Engineer: The target is a DksA C4-type domain-containing protein from Amycolatopsis.

Target sequence: MGNVIHAEPTDLLAVIRLRRGVVGECRRVSHLVPLPAEGPIPMQLTALCGEIILPSDAEVLNRIGGMPCEACLARQARREYRALR

Starting minibinder sequence: MSEEIRRRLRRAIRELIEVLERKGPGDNEDDEEVNRKADELKRVVREVLRRGGSFSDVIREIFELIEKASRIAALYMLFFYVILRQLLQ

In silico complex, binder last:
Amino acid sequence: MGNVIHAEPTDLLAVIRLRRGVVGECRRVSHLVPLPAEGPIPMQLTALCGEIILPSDAEVLNRIGGMPCEACLARQARREYRALR
Amino acid sequence: MSEEIRRRLRRAIRELIEVLERKGPGDNEDDEEVNRKADELKRVVREVLRRGGSFSDVIREIFELIEKASRIAALYMLFFYVILRQLLQ
Repeated sequence: MGNVIHAEPTDLLAVIRLRRGVVGECRRVSHLVPLPAEGPIPMQLTALCGEIILPSDAEVLNRIGGMPCEACLARQARREYRALR
Repeated sequence: MSEEIRRRLRRAIRELIEVLERKGPGDNEDDEEVNRKADELKRVVREVLRRGGSFSDVIREIFELIEKASRIAALYMLFFYVILRQLLQ
């Protein structure tokens, strides 16, 4: 993906959902979460949709799983278009 | 990107979309067929990158092919693209 309308600092983007037992299975949607490329993990993670996730409650997905959060995707699409220039 | 690798990429994308549409909504994490098709797409994306292609090439093909896909399959495909960027960067 290239840059688009205006540049933002580069973050790593992860797919995260709450681990089993934190919420019910139908509430374990997967979210898109920007993570700093360097430095310590923040005390709380903020998904693109605004959902706040505690790192101790989170699992990072490395394959298809969990219902995708549509709001996160809408925000990611805007970021991708801004990066394409 | 060569026409040959582009055809392989499109086929791998199409096949994953088809299996996601057959399985429907739900947690597909342990589904063998979904995982097999996802692994094949991952291998093809790795090859696209090795040959000098880009993730922009990949997402363009995904956007084109999800246009006719169900909304749910499209969502899974776009999230999987993010996973691939995470894994292959």

Analyst: All the structures and outcomes here are computed predictions about the binding interface, not measurements.

Engineer: How does F80M, in the binder's fourth helix, change binding?

Analyst: It erodes predicted binding. Binder Phe80 rests against target Ile64, and with methionine there the binder has no reliable placement. A flexible chain may cover Ile64 less well than the ring does. The starting design remains the incumbent.

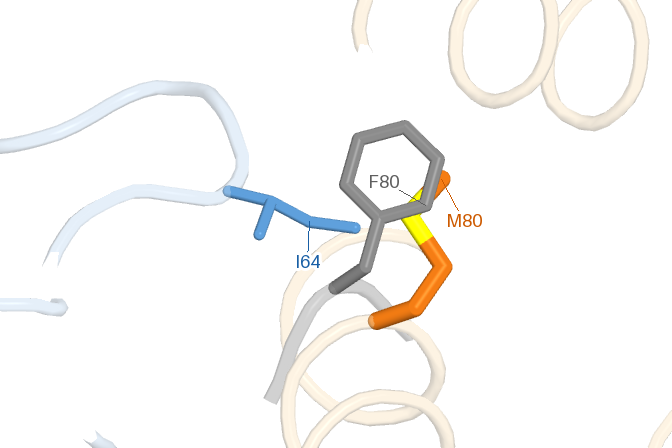
F80M beside target Ile64, with the old side chain in gray, the new one in orange and the target in blue. In every panel, a dashed line is a polar contact in that particular model; the description keeps to bonds found in a majority of the models.

Engineer: True or false: I83L, on the same helix, strengthens binding.

Analyst: False; predicted binding gets weaker. Binder Ile83 fits against target Val15, Asn62 and Arg63, while the leucine candidate's position is uncertain. The two side chains are equal in size, so the branching pattern probably matters.

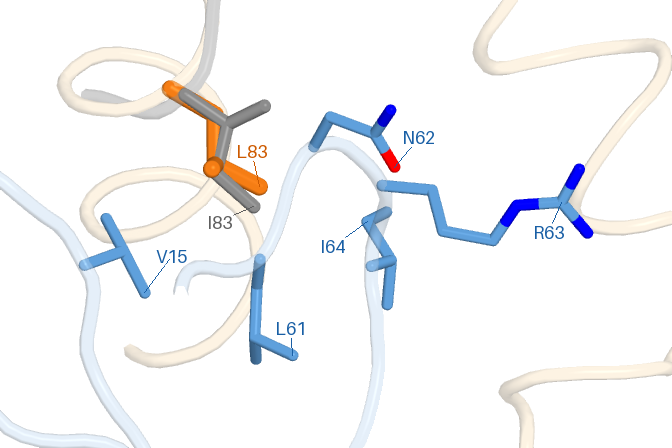
I83L among target Val15, Leu61, Asn62, Arg63 and Ile64.

Engineer: Does N35W, in the second helix, reduce binding?

Analyst: Yes, it is predicted to. Binder Asn35 only grazes target Arg63. Tryptophan may be too bulky for this edge, but there is no trustworthy arrangement of the complex to check that against.

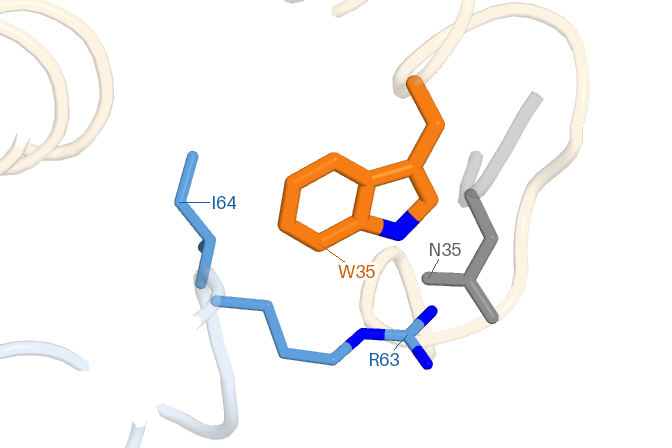
N35W near target Arg63 and Ile64.

Engineer: True or false: I83Y would boost the binder's affinity.

Analyst: False; expected affinity goes down, and the binder's placement becomes doubtful. Taken with the leucine result, this suggests that the space by target Val15, Asn62 and Arg63 suits isoleucine's compact shape.

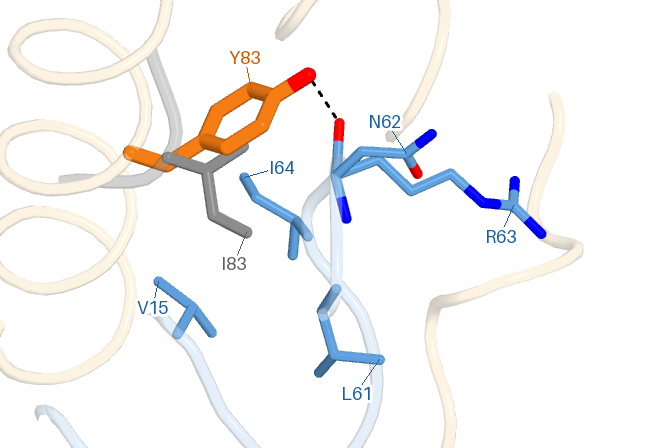
I83Y with target Val15 and the stretch from Leu61 to Ile64.

Engineer: Tell me if F79L, in the fourth helix, compromises binding.

Analyst: It doesn't; it greatly strengthens predicted binding. Binder Phe79 touches target Val15, Ser30, His31, Leu32, Pro68, Cys69 and Leu73, whereas leucine keeps only Val15, Ser30 and Leu73. The binder's third helix now engages, with its Arg60 on target Leu84 and its Phe63 on target Ala77 and Glu80.

Binder Asp27 gives up its salt bridge to target Arg17, and binder Leu78 leaves target Leu73. The smaller side chain may let the whole binder settle better, even though it touches less itself. This candidate becomes the incumbent.

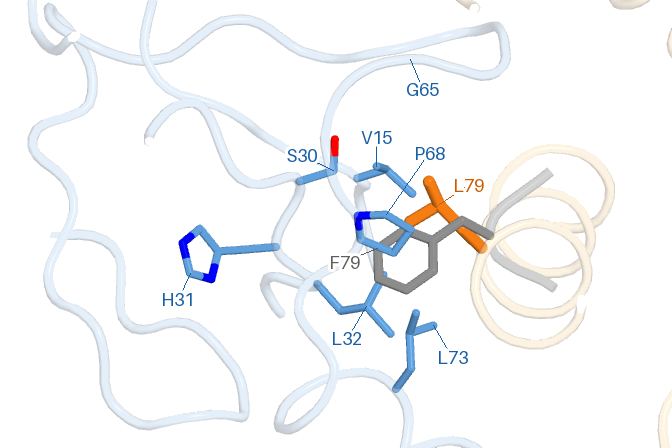
F79L amid target Val15, Ser30, His31, Leu32, Pro68 and Leu73.

Engineer: Explain briefly what L79E does to binding.

Analyst: It sharply erodes modelled binding. Binder Glu79 still meets target Val15 and Leu73, adds Pro68 and hydrogen-bonds to Ser30. Elsewhere, contacts form with target Gly65 and Met67, but binder Tyr76 loses its hydrogen bond to the backbone of target Gly66. Putting a charge among hydrophobic residues probably costs more than the new contacts repay.

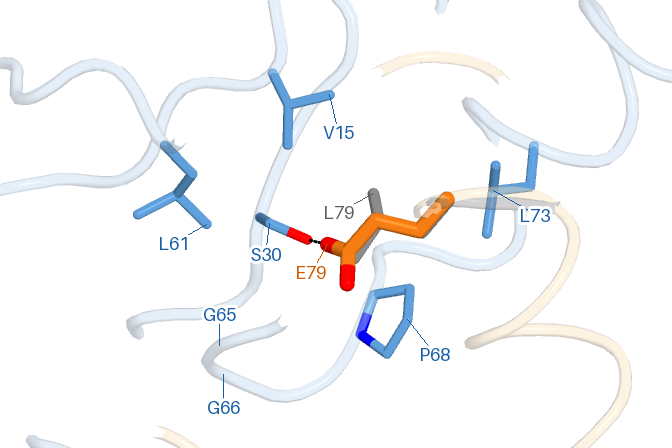
L79E with target Val15, Ser30, Gly65, Gly66, Pro68 and Leu73.

Engineer: True or false: A38L, in the second helix, strengthens binding.

Analyst: False; predicted binding gets far weaker. Binder Ala38 just brushes target Ile64, and leucine finds no consistent partner. Binder Leu79 trades target Ser30 for Pro68, while binder Leu16 and Val82 lose target Ile64 and Val15, respectively. The added bulk seems to disturb the packing around it.

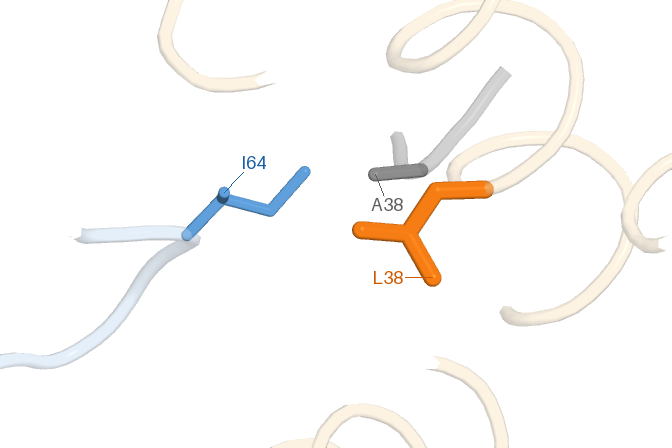
A38L next to target Ile64.

Engineer: Does I72Y, in the fourth helix, reduce binding?

Analyst: Yes, by a large margin in the prediction. Binder Ile72 sits on target Pro68, while tyrosine goes to Met67 instead. Binder Leu79 picks up Pro68, but binder Arg60 and Phe63 lose target Leu84 and Ala77, respectively. The larger ring may shift the binder enough to loosen its third helix from the target.

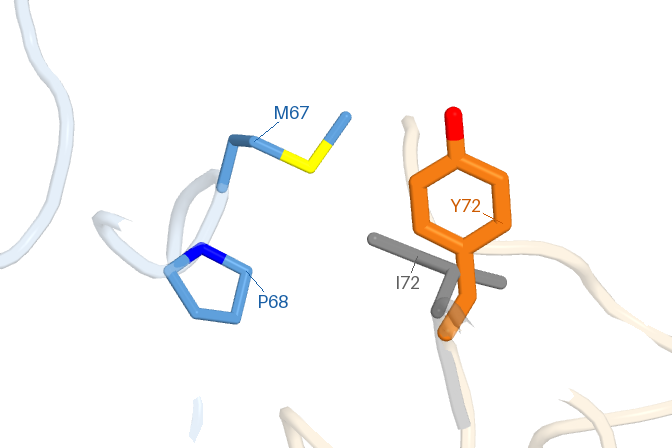
I72Y alongside target Met67 and Pro68.

Engineer: True or false: Y81F, also in the binder's fourth helix, would boost affinity.

Analyst: True, predicted affinity goes up. Binder Tyr81 lies against target Glu80, and phenylalanine, lacking the hydroxyl, hardly reaches it. That lighter contact doesn't by itself explain the gain. The incumbent now carries F79L and Y81F.

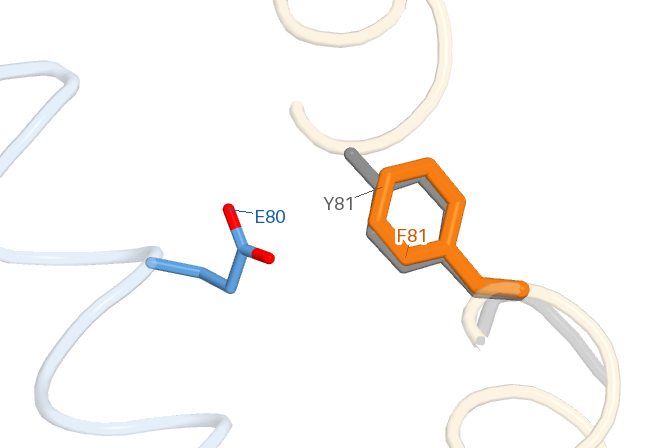
Y81F beside target Glu80.

Engineer: Tell me if N35D compromises binding.

Analyst: No, predicted binding is intact, at about the same level. Binder Asp35 turns a glancing contact with target Arg63 into a salt bridge. The attraction may only offset the cost of taking water away from both charges. The swap isn't kept.

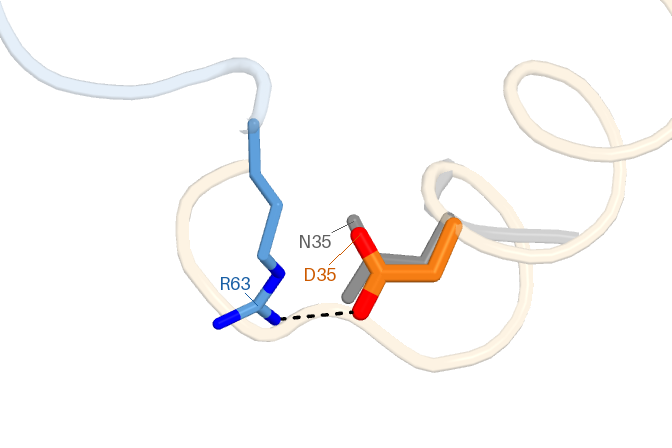
N35D near target Arg63.

Engineer: How does Y76W, in the fourth helix, change binding?

Analyst: It severely erodes computed binding. Binder Tyr76 lies against target Ile64 and Pro68 and hydrogen-bonds to the backbone of Gly66. Tryptophan keeps the bond and Pro68 but loses Ile64, which suggests that the ring's fit matters alongside its ability to donate a hydrogen bond.

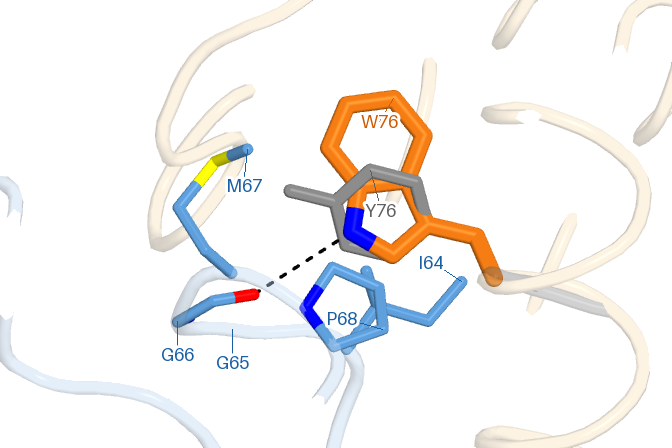
Y76W with the target stretch from Ile64 to Pro68.

Engineer: True or false: F80Y strengthens binding.

Analyst: False; predicted binding is essentially unchanged. Binder Tyr80 covers target Ile64 as phenylalanine does, and the hydroxyl appears to add nothing useful. The incumbent keeps Phe80.

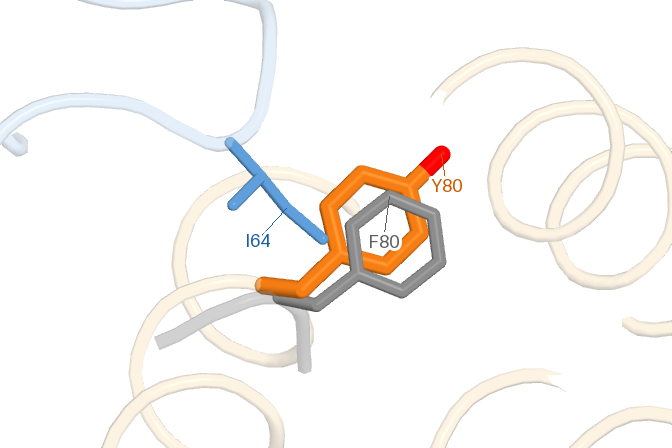
F80Y next to target Ile64.

Engineer: Does L20E, in the first helix, reduce binding?

Analyst: Yes, predicted binding falls steeply. Binder Leu20 presses against target Ile64, which glutamate scarcely meets. Binder Leu79 replaces Ile72 on target Pro68, and binder Gln86 gains target Leu13. A carboxylate is probably a poor substitute in the hydrophobic cover around Ile64.

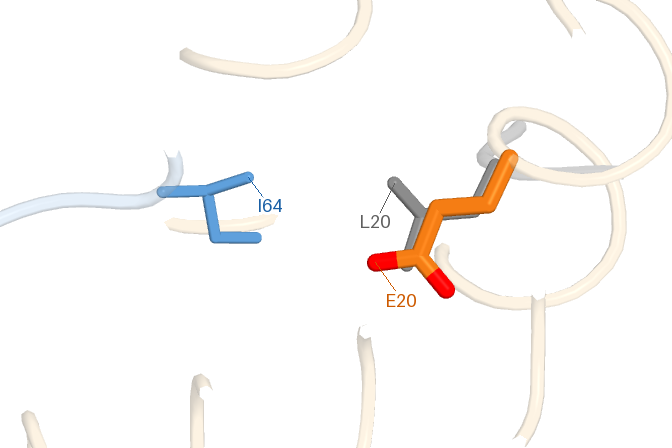
L20E beside target Ile64.

Engineer: True or false: F80L would boost affinity.

Analyst: False; expected affinity stays level. Binder Leu80 still contacts target Ile64, while binder Ile83 joins that cluster and Leu16 leaves it. An aromatic ring therefore seems optional here. The incumbent stands.

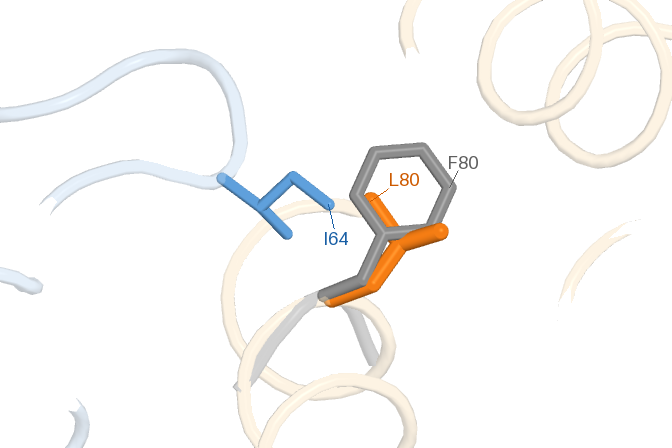
F80L near target Ile64.

Engineer: Tell me if R60Y, in the third helix, compromises binding.

Analyst: No, modelled binding holds about steady. Binder Arg60 and its tyrosine replacement both lean on target Leu84, so that contact probably needs nonpolar surface more than charge. Arginine stays.

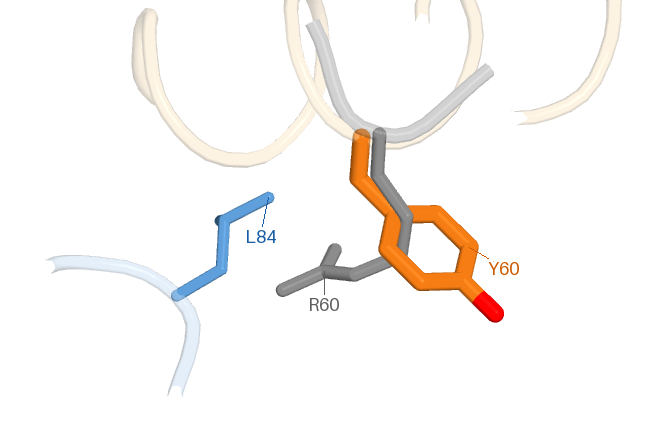
R60Y alongside target Leu84.

Engineer: Explain how F80I changes binding.

Analyst: It erodes predicted binding. Binder Ile80 retains target Ile64, but binder Leu16, Ile72 and Val82 lose target Ile64, Pro68 and Val15, respectively. New contacts from binder Leu79 to target Pro68 and binder Gln86 to target Leu13 don't compensate. Since leucine is tolerated, branching right beside the backbone may be the difficulty.

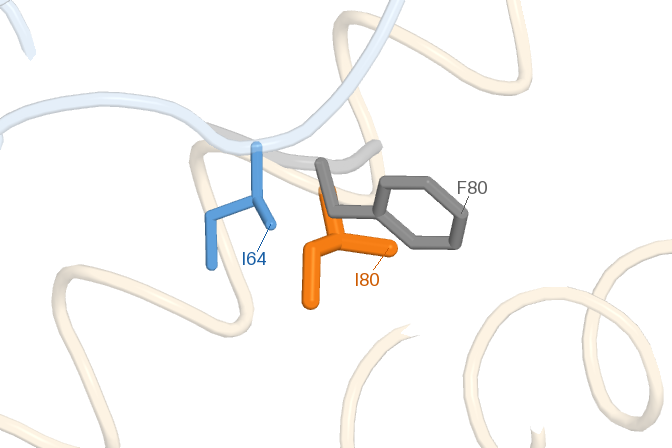
F80I with target Ile64.

Engineer: True or false: L79Y strengthens binding.

Analyst: False; computed binding gets much weaker. Binder Leu79 nestles against target Val15, Ser30 and Leu73, whereas tyrosine leaves the binder without a dependable placement. Phenylalanine also trails leucine, so an aromatic ring is probably too large for a good fit.

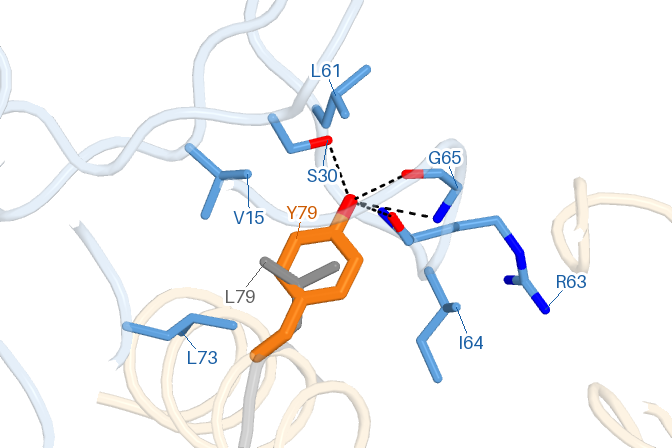
L79Y among target Val15, Ser30, Leu61, Arg63, Ile64, Gly65 and Leu73.

Engineer: Does N28W, in the loop after the first helix, reduce binding?

Analyst: Yes, the predicted loss is large. Binder Asn28 skims target Ile64 and Gly65, and tryptophan skims only Ile64. Meanwhile, binder Tyr76 gains packing and a hydrogen bond with the backbone of target Gly65. These contacts don't account for the drop.

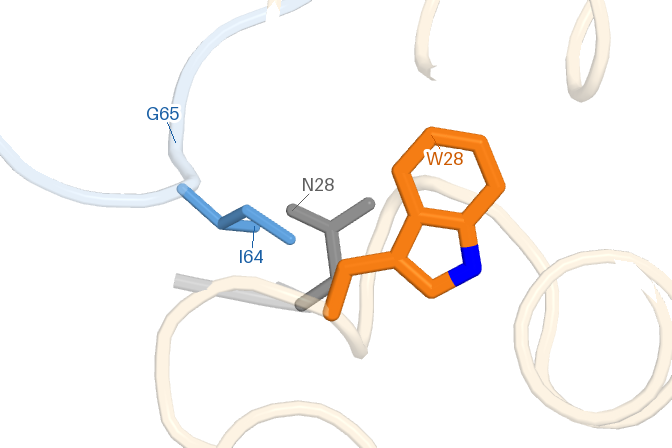
N28W near target Ile64 and Gly65.

Engineer: True or false: E29L, in that same loop, would boost affinity.

Analyst: False; predicted affinity goes far down. Binder Glu29 forms a salt bridge with target Arg17 and rests on Gly65. Leucine gives up both and touches target Ile64 instead. The charge pair likely anchors this loop in a way that extra hydrophobic contact can't replace.

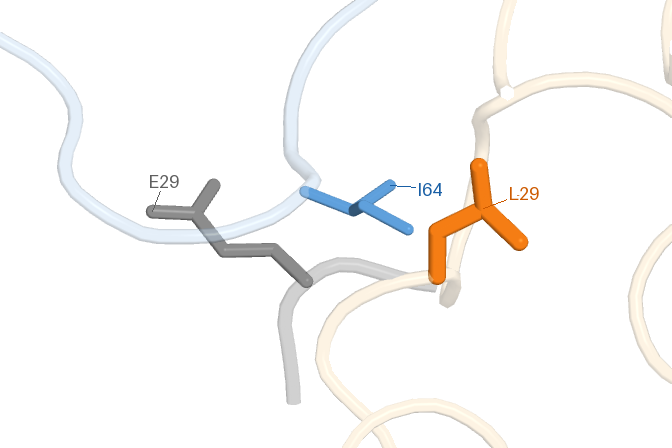
E29L beside target Ile64, with the old binder overlaid on the new pose.

Engineer: Which candidate is best overall?

Analyst: The one carrying F79L and Y81F. It is predicted to bind far better than the start, and its interface is modelled with confidence.

Its sequence: MSEEIRRRLRRAIRELIEVLERKGPGDNEDDEEVNRKADELKRVVREVLRRGGSFSDVIREIFELIEKASRIAALYMLLFFVILRQLLQ

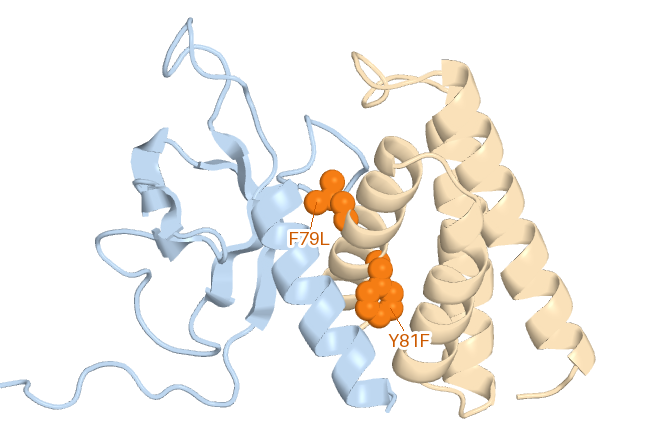
The whole final complex, with the target in pale blue, the binder in pale orange and the side chains changed by F79L and Y81F as orange spheres.

Engineer: What does this target want from a binder?

Analyst: The predictions favor a close hydrophobic fit around the target loop from Ile64 to Pro68. Binder Leu16, Leu20, Tyr76 and Phe80 surround Ile64, while binder Ile72, Leu75 and Tyr76 cover Pro68. Tyr76 also hydrogen-bonds to the backbone of target Gly66. Binder position 80 accepts phenylalanine, tyrosine or leucine, but fares worse with isoleucine or, in the starting design, methionine.

Around target Val15, they favor leucine at binder position 79 and isoleucine at 83, with Val82 alongside. Along the target's helix, the binder's Phe63 and either arginine or tyrosine at 60 supply packing, and phenylalanine is preferred to tyrosine at binder position 81. Binder Glu29 is worth keeping opposite target Arg17. Binder Arg71 and Arg85 also pair with target Glu70 and Glu80, though no swap tests them.

The predictions disfavor glutamate at binder positions 20 and 79, aromatic rings at 72, 79 and 83, leucine at 29, 38 and 83, and tryptophan at 28, 35 and 76. Overall, they favor side chains that fit their sites and preserve neighboring contacts over ones that simply touch more of the target.